We started with a nanobody seated against a PspA-associated domain-containing protein. The structures were all computed, and every shift in binding was a prediction, not a measurement.

The target: MIVRIFGDQQYRLDDDRHGPLNELDDAVVTAVERGDQAGYRERFDALLAFVRSNGTPLADDELIGSDVLLPPDDLTFDEAGREFNGEGLVPDPADA

The starting nanobody: QVQLVESGGGLVQPGGRLRLSCAASGFTDNIRVRQWYRQSPGTERELVAAIMPRLGFTDYGDSVKGRFTISRDNAKTTVYLEMNSLKPEDTATYYCSASSNGVPYWGRGTQVTVSS

Predicted starting complex, target first:
């Protein structure tokens, strides 16, 4: 699975990391839906940290495209409310 | 019906400029990310640029940073690629892409040829 973080780079994650990644993504959605600004900040930071810690960086010329594209670290709570609108940014494998 | 239509390709000398356009139609959902890819003969497609149209965040492939600029006109559902300081190595077919509900869509491509 290939994940790009805007303003950073692409990462390769093992496919067995998709479940944990989706759980972190759902946690962000929940915080946004509840209006929980502090919870959003912690959970979005945790989502990006998970990708960076568990992923292997890739050069842009190695790949055709990304499976997941994530906003940059400085995404505000108000901006997140527009993007995490009832669904996460990580595709559900059953929907793929 | 979902469509992506690229335009603006052509023949240009090294150091030249071109502006590509990608018009989107038929999308019923919010398009979170719009992208430009390119492919030269004998190579795989590579990322050129990406934009989150609603937020305005941009990202670029290393080979084009500082020379190319992606932008959008949300009223026309169109993204642009301004290409400056073109090199022969930029010769490729340029494709735009968009995702809707996790499904990628691709345009037919527009040819850019940079020749001395």
């Amino acid at each position: 699975m290939i994940v790009r973080i805007f303003g950073d780079q692409q990462y390769r994650l093992d496919d067995d990391r998709h479940g944990p990644l989706n759980e972190l993504d759902d946690a962000v959605v929940t915080a946004v839906e509840r209006g929980d600004q502090a919870g959003y900040r912690e959970r979005f930071d945790a989502l990006l940290a998970f990708v960076r810690s568990n992923g292997t960086p890739l050069a842009d010329d190695e790949l055709i495209g990304s499976d997941v594209l994530l906003p940059p670290d400085d995404l505000t709570f108000d901006e997140a409310g527009r993007e995490f609108n009832g669904e996460g940014l990580v595709p559900d494998p059953a929907d793929a | 019906q979902v469509q992506l239509v690229e335009s603006g390709g052509g023949l240009v000398q090294p150091g030249g400029r071109l502006r590509l356009s990608c018009a989107a139609s038929g999308f019923t959902d919010n398009i979170r990310v719009r992208q430009w890819y390119r492919q030269s003969p004998g190579t795989e497609r590579e990322l050129v640029a990406a934009i989150m149209p609603r937020l305005g965040f941009t990202d670029y492939g290393d080979s084009v940073k500082g020379r190319f600029t992606i932008s959008r006109d949300n009223a026309k559902t169109t993204v642009y690629l301004e290409m400056n300081s073109l090199k022969p190595e930029d010769t490729a077919t340029y494709y735009c892409s968009a995702s809707s509900n996790g499904v990628p869509y691709w345009g037919r491509g527009t040819q850019v040829t940079v020749s001395s």

Residues are numbered sequentially along each chain, with no antibody scheme. The binder's V33, A50 and M52 gathered around the target's F6, with V33 and Q35 against target L69. Binder D59 formed a salt bridge with target R4, R32 formed another with target E87, and R54 and L55 lay along the target helix carrying E79, R82 and E83. All mutations were in the binder, and each trial was compared with the parent, the best design up to then.

## Trial 1

R32Y, N101K and V103G together were predicted to boost binding. Y32 gave up the arginine's salt bridge to target E87, but stayed against L89 and hydrogen-bonded to its backbone. Where N101 had only grazed the target, K101 bonded to the backbones of V90 and D92 and paired its charge with D92. Position 103 made no lasting contact either way. A firmer hold on this target loop may explain the gain, and all three mutations were kept.

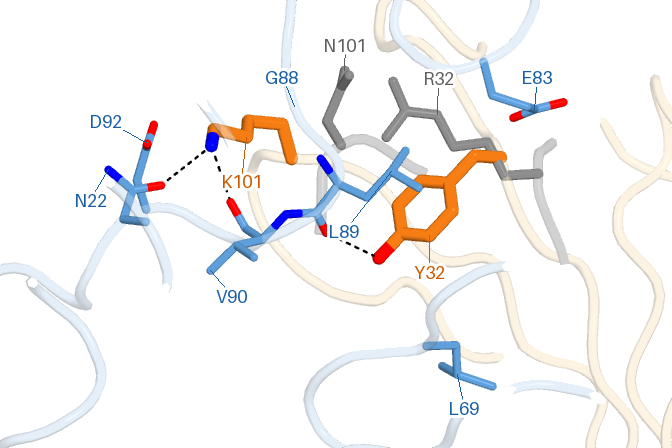
R32Y and N101K near target L89, V90 and D92, with old side chains gray, new ones orange and target residues blue. These views use one predicted model apiece and draw its polar contacts as dashes; only those that persist from model to model count as bonds in the text.

## Trial 2

With L55T, S99N and S100T, the design was predicted to bind more tightly. T55 kept the leucine's contacts with target E79, R82 and E83 and added hydrogen bonds to E83, whose backbone binder R54 now also reached. Positions 99 and 100 remained marginal. A small polar residue plausibly suited this charged helix better than leucine. This became the parent.

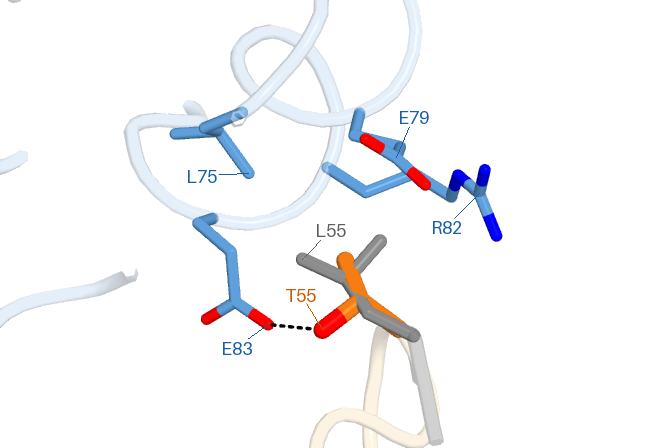
L55T beside target E79, R82 and E83.

## Trial 3

D59T with T100V was computed to be strongly unfavorable. T59 still touched target F6, but lacked the aspartate's salt bridge to R4 and hydrogen bond to the G7 backbone. V100 lost a faint contact with target P91, and binder R54 let go of E83. The lost polar contacts may have been costly, and the parent stood.

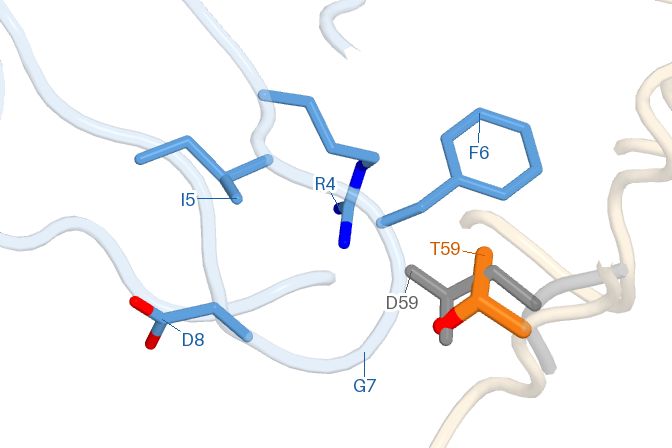
D59T near target R4, F6 and G7.

## Trial 4

V33L, Q35T and T55S were predicted to diminish binding greatly. The binder could no longer be placed reliably, leaving no new contacts to inspect. In the parent, V33 and, more lightly, Q35 had met target L69, while T55 had bonded to E83. Serine retains threonine's hydroxyl but not its methyl, so even conservative changes might have disturbed the fit.

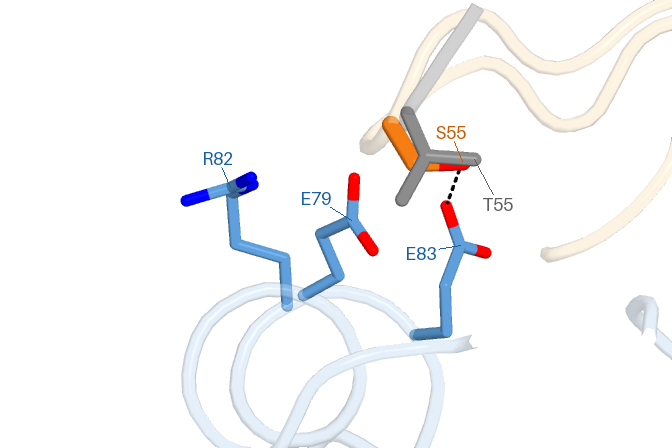
T55S with target E79, R82 and E83.

## Trial 5

The variant carrying A50L, R54K and T58N was expected to be a weaker binder. L50 reached beyond target F6 to R4 and L69, but binder D59 lost touch with F6. K54 merely rested against target R82, without the arginine's hydrogen bonds to the R82 and E83 backbones. Position 58 stayed peripheral. Positive charge alone apparently could not reproduce what arginine did.

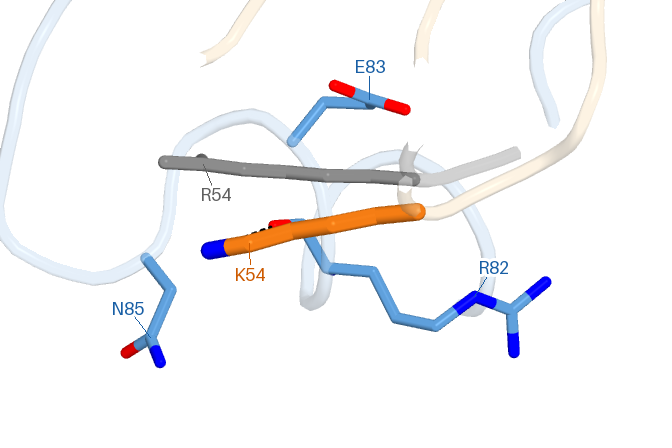
R54K near target R82 and E83.

## Trial 6

A50S, T55S and K101Y were predicted to be highly deleterious, and no dependable complex emerged. The changes put a hydroxyl where alanine had met target F6, trimmed the threonine beside E83, and replaced the lysine lying along V90. T55S had now appeared in two such variants, though never alone.

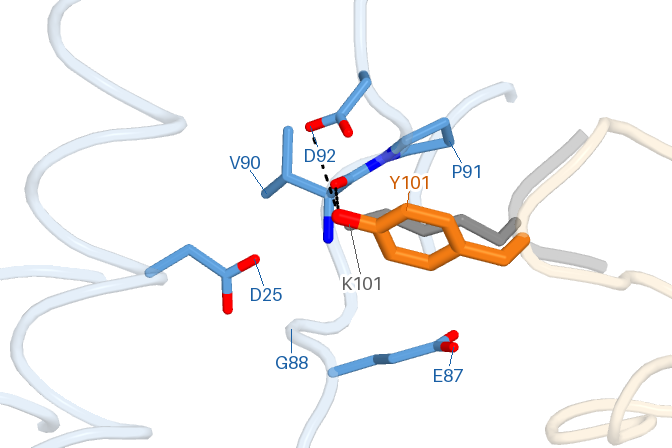
K101Y with target V90, P91 and D92.

## Trial 7

F57I plus G102R was computed to be favorable. The phenylalanine had touched target P72, L75 and E79, whereas I57 kept P72 and reached F6, perhaps tightening the hydrophobic cluster there. R102 found no steady partner, so contacts did not explain any part it played. Binder D59 lost its salt bridge to target R4, suggesting that this pairing was dispensable. Both mutations went forward.

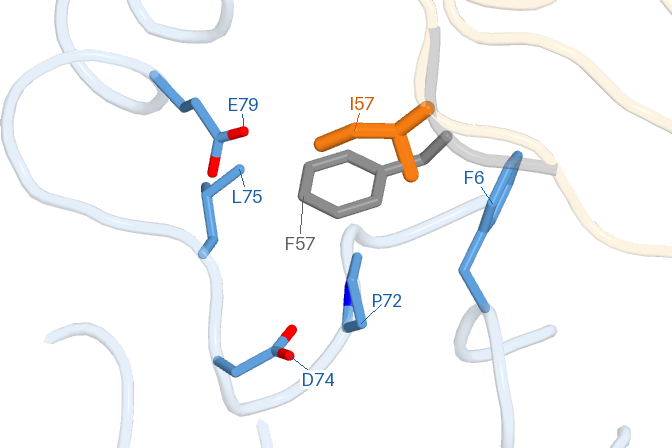
F57I among target F6, P72, L75 and E79.

## Trial 8

After Y32K and D59Y, the nanobody was predicted to bind more weakly. K32 restored a salt bridge to target E87 but lost the hydrogen bond to the L89 backbone. Y59 bonded to target R4 in place of the G7 backbone, and binder I57 slipped off P72. New polar contacts formed in CDR3, but apparently did not make up for the losses.

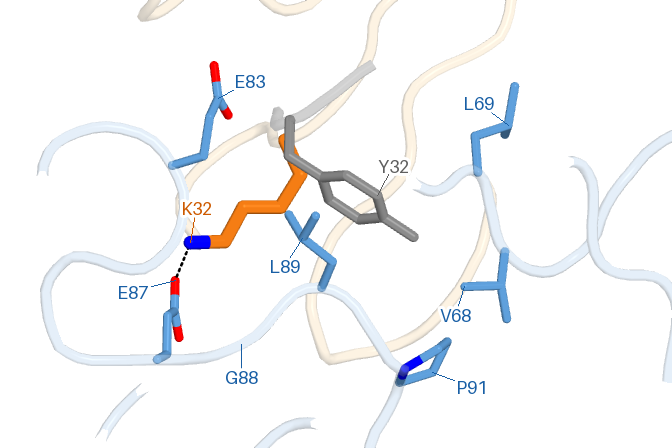
Y32K near target E87 and L89.

## Trial 9

V33I and R54L gave what was expected to be a much weaker binder. I33 met target F6 and L69 just as valine had. L54, however, touched only R82, forfeiting the arginine's salt bridge and backbone hydrogen bond with E83, neither of which a hydrocarbon side chain can supply. Binder N99 also lost target S66 and L69.

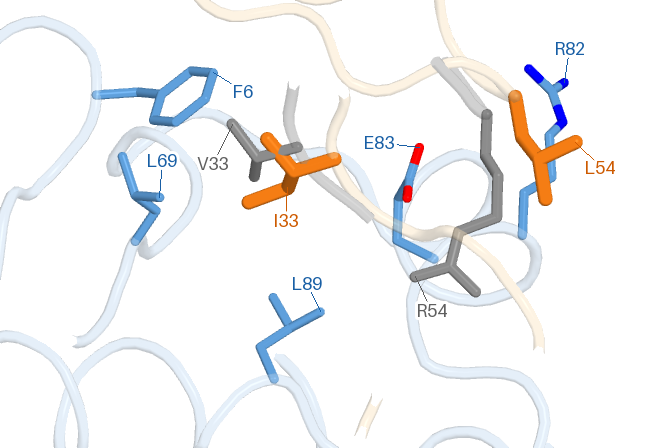
R54L and V33I with target F6, L69, R82 and E83.

## Trial 10

Combining R54Q with D59N was predicted to diminish binding sharply. N59 preserved the aspartate's contacts with target F6 and G7, though not its charge. Q54, like lysine and leucine before it, touched R82 and missed E83. That recurring loss suggested a real role for arginine, although it was never tested in isolation.

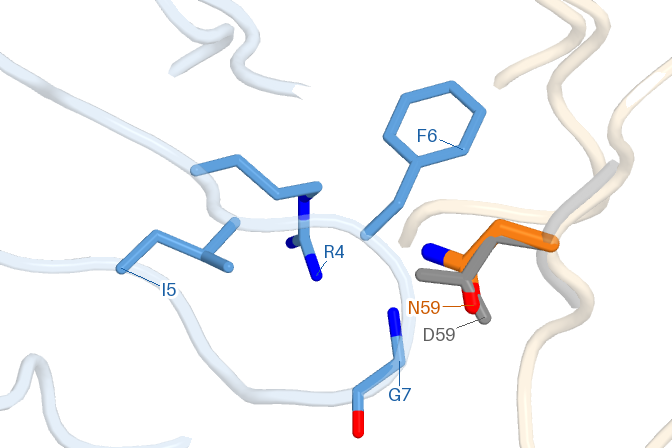
D59N beside target R4, F6 and G7.

## Trial 11

A50M, I57A and D59Y were computed to be very unfavorable, and the binder's position became uncertain. All three original residues had touched target F6. Enlarging two and shrinking the third may have spoiled the fit around that ring.

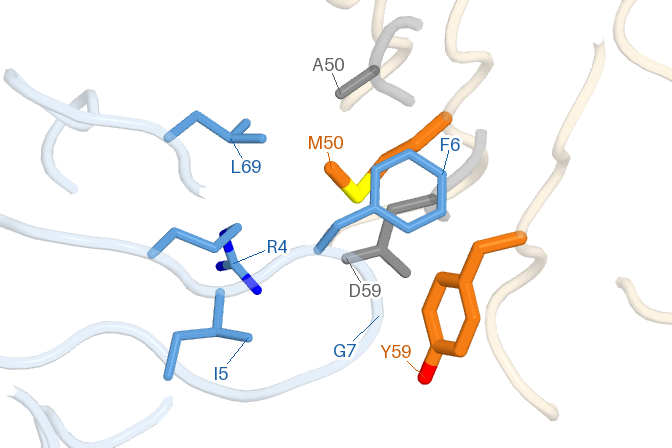
D59Y and A50M near target R4, F6 and L69.

## Trial 12

With T55K and D59W, the design was predicted to bind far more weakly. No trustworthy arrangement was found. Lysine might seem a natural partner for target E79 and E83, but it removed threonine's compact hydrogen-bonding group, while tryptophan put a bulky ring where aspartate had bonded to target G7. Either could have been responsible.

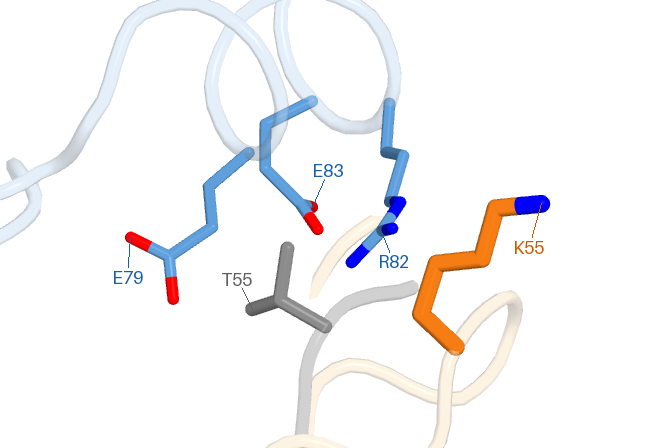
T55K with target E79, R82 and E83.

## Trial 13

I51F and T58S were predicted to be severely deleterious. Both positions only brushed target F6, before and after, so the contacts offered no explanation. Position 51 usually faces into a nanobody's core, where a larger residue could have distorted CDR2, but that was conjecture.

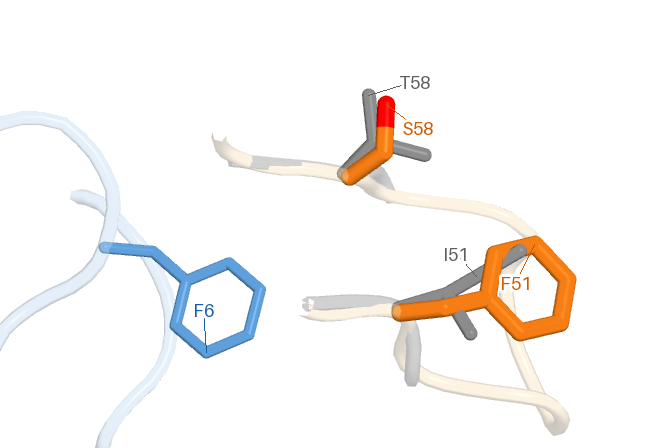
I51F and T58S near target F6.

## Trial 14

N30R, M52K and N99H produced what was expected to be a far weaker binder. R30 traded a hydrogen bond to target E87 for a salt bridge with E83. K52 also paired with E83, while keeping methionine's contacts with F6 and P71. Meanwhile H99 lost the bond to the target's S66 backbone, and binder T55 lost its backbone bond to E83. Burying a charge beside F6, or crowding E83, may have outweighed the new salt bridges.

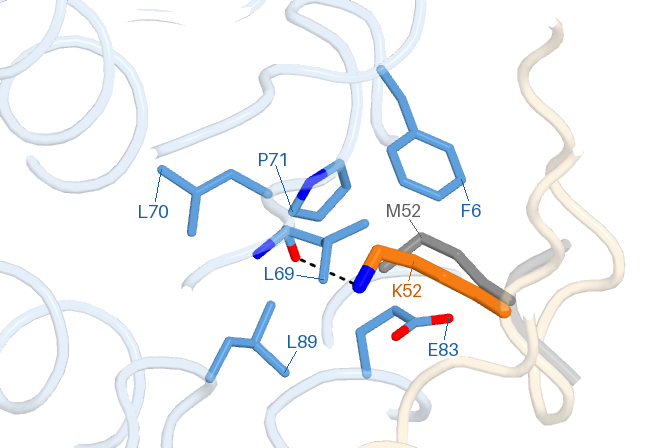
M52K among target F6, L69, P71 and E83.

## Trial 15

Y32H and K101N were predicted to be beneficial. H32 stayed against target L89, exchanging the bond to its backbone for one to E87. N101, the starting residue restored, gave up target V90 but kept the backbone pairing with D92 and also hydrogen-bonded to E87. Binder M52 gained target L70. E87 seemed well served by neutral hydrogen-bond donors, and this became the parent.

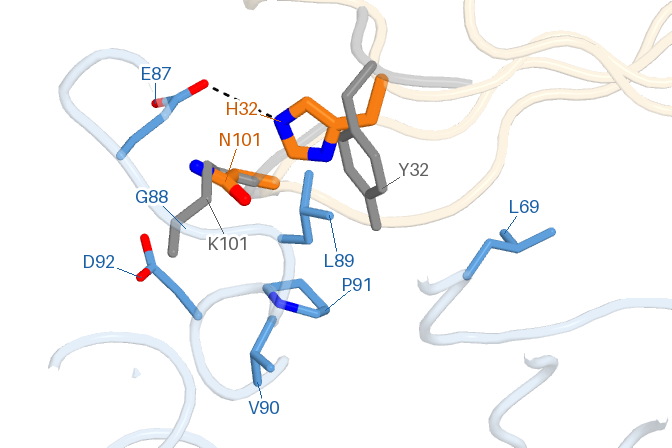
K101N and Y32H near target E87, L89, V90 and D92.

## Trial 16

M52S, D59L and N101D were computed to be markedly unfavorable, with no credible binding position. Serine removed most of a side chain that had spanned target F6, L70, P71 and E83. Leucine could not offer aspartate's polar group to G7, and D101 brought negative charge toward target E87 and D92. Any of these could have hurt.

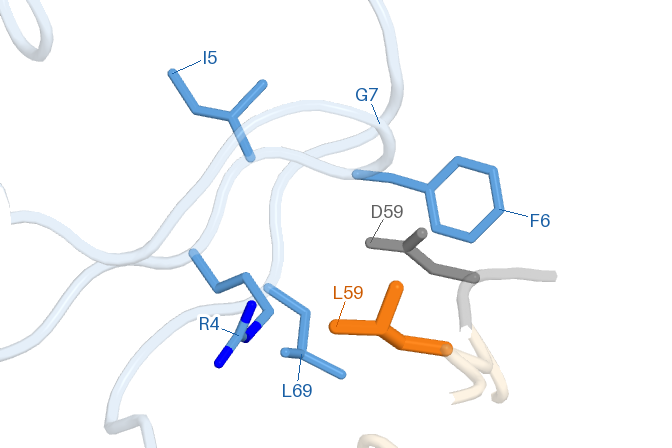
D59L with target R4, F6 and G7.

## The final design

The best design came from trial 15. It carried R32H, L55T, F57I, S99N, S100T, G102R and V103G, had a confidently modelled interface, and was predicted to bind far more tightly than the start.

Its sequence: QVQLVESGGGLVQPGGRLRLSCAASGFTDNIHVRQWYRQSPGTERELVAAIMPRTGITDYGDSVKGRFTISRDNAKTTVYLEMNSLKPEDTATYYCSANTNRGPYWGRGTQVTVSS

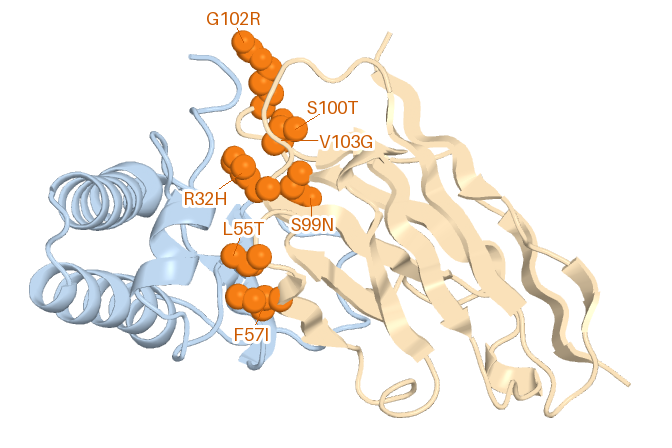
The whole final complex, with the target pale blue, the binder pale orange and side chains that differ from the start as orange spheres.

## What the target wants

Because mutations came in groups, these preferences were inferences. The predictions favored modest hydrophobic side chains around target F6, L69, P71 and P72, supplied by binder V33, A50, M52 and I57. At the target's helix they favored R54 and T55, both engaging E83. At target E87 they favored neutral donors, namely binder N30, H32 and N101. Binder D59 and N99 added hydrogen bonds to the target backbone at G7 and S66.

Every variant that replaced binder V33, A50, M52, R54, T55 or D59 was predicted to bind more weakly, even when the substitution looked conservative. The predictions argued against extra bulk or buried charge near target F6, against disturbing CDR2 at positions 51 and 58, and against adding salt bridges at the expense of well-placed hydrogen bonds.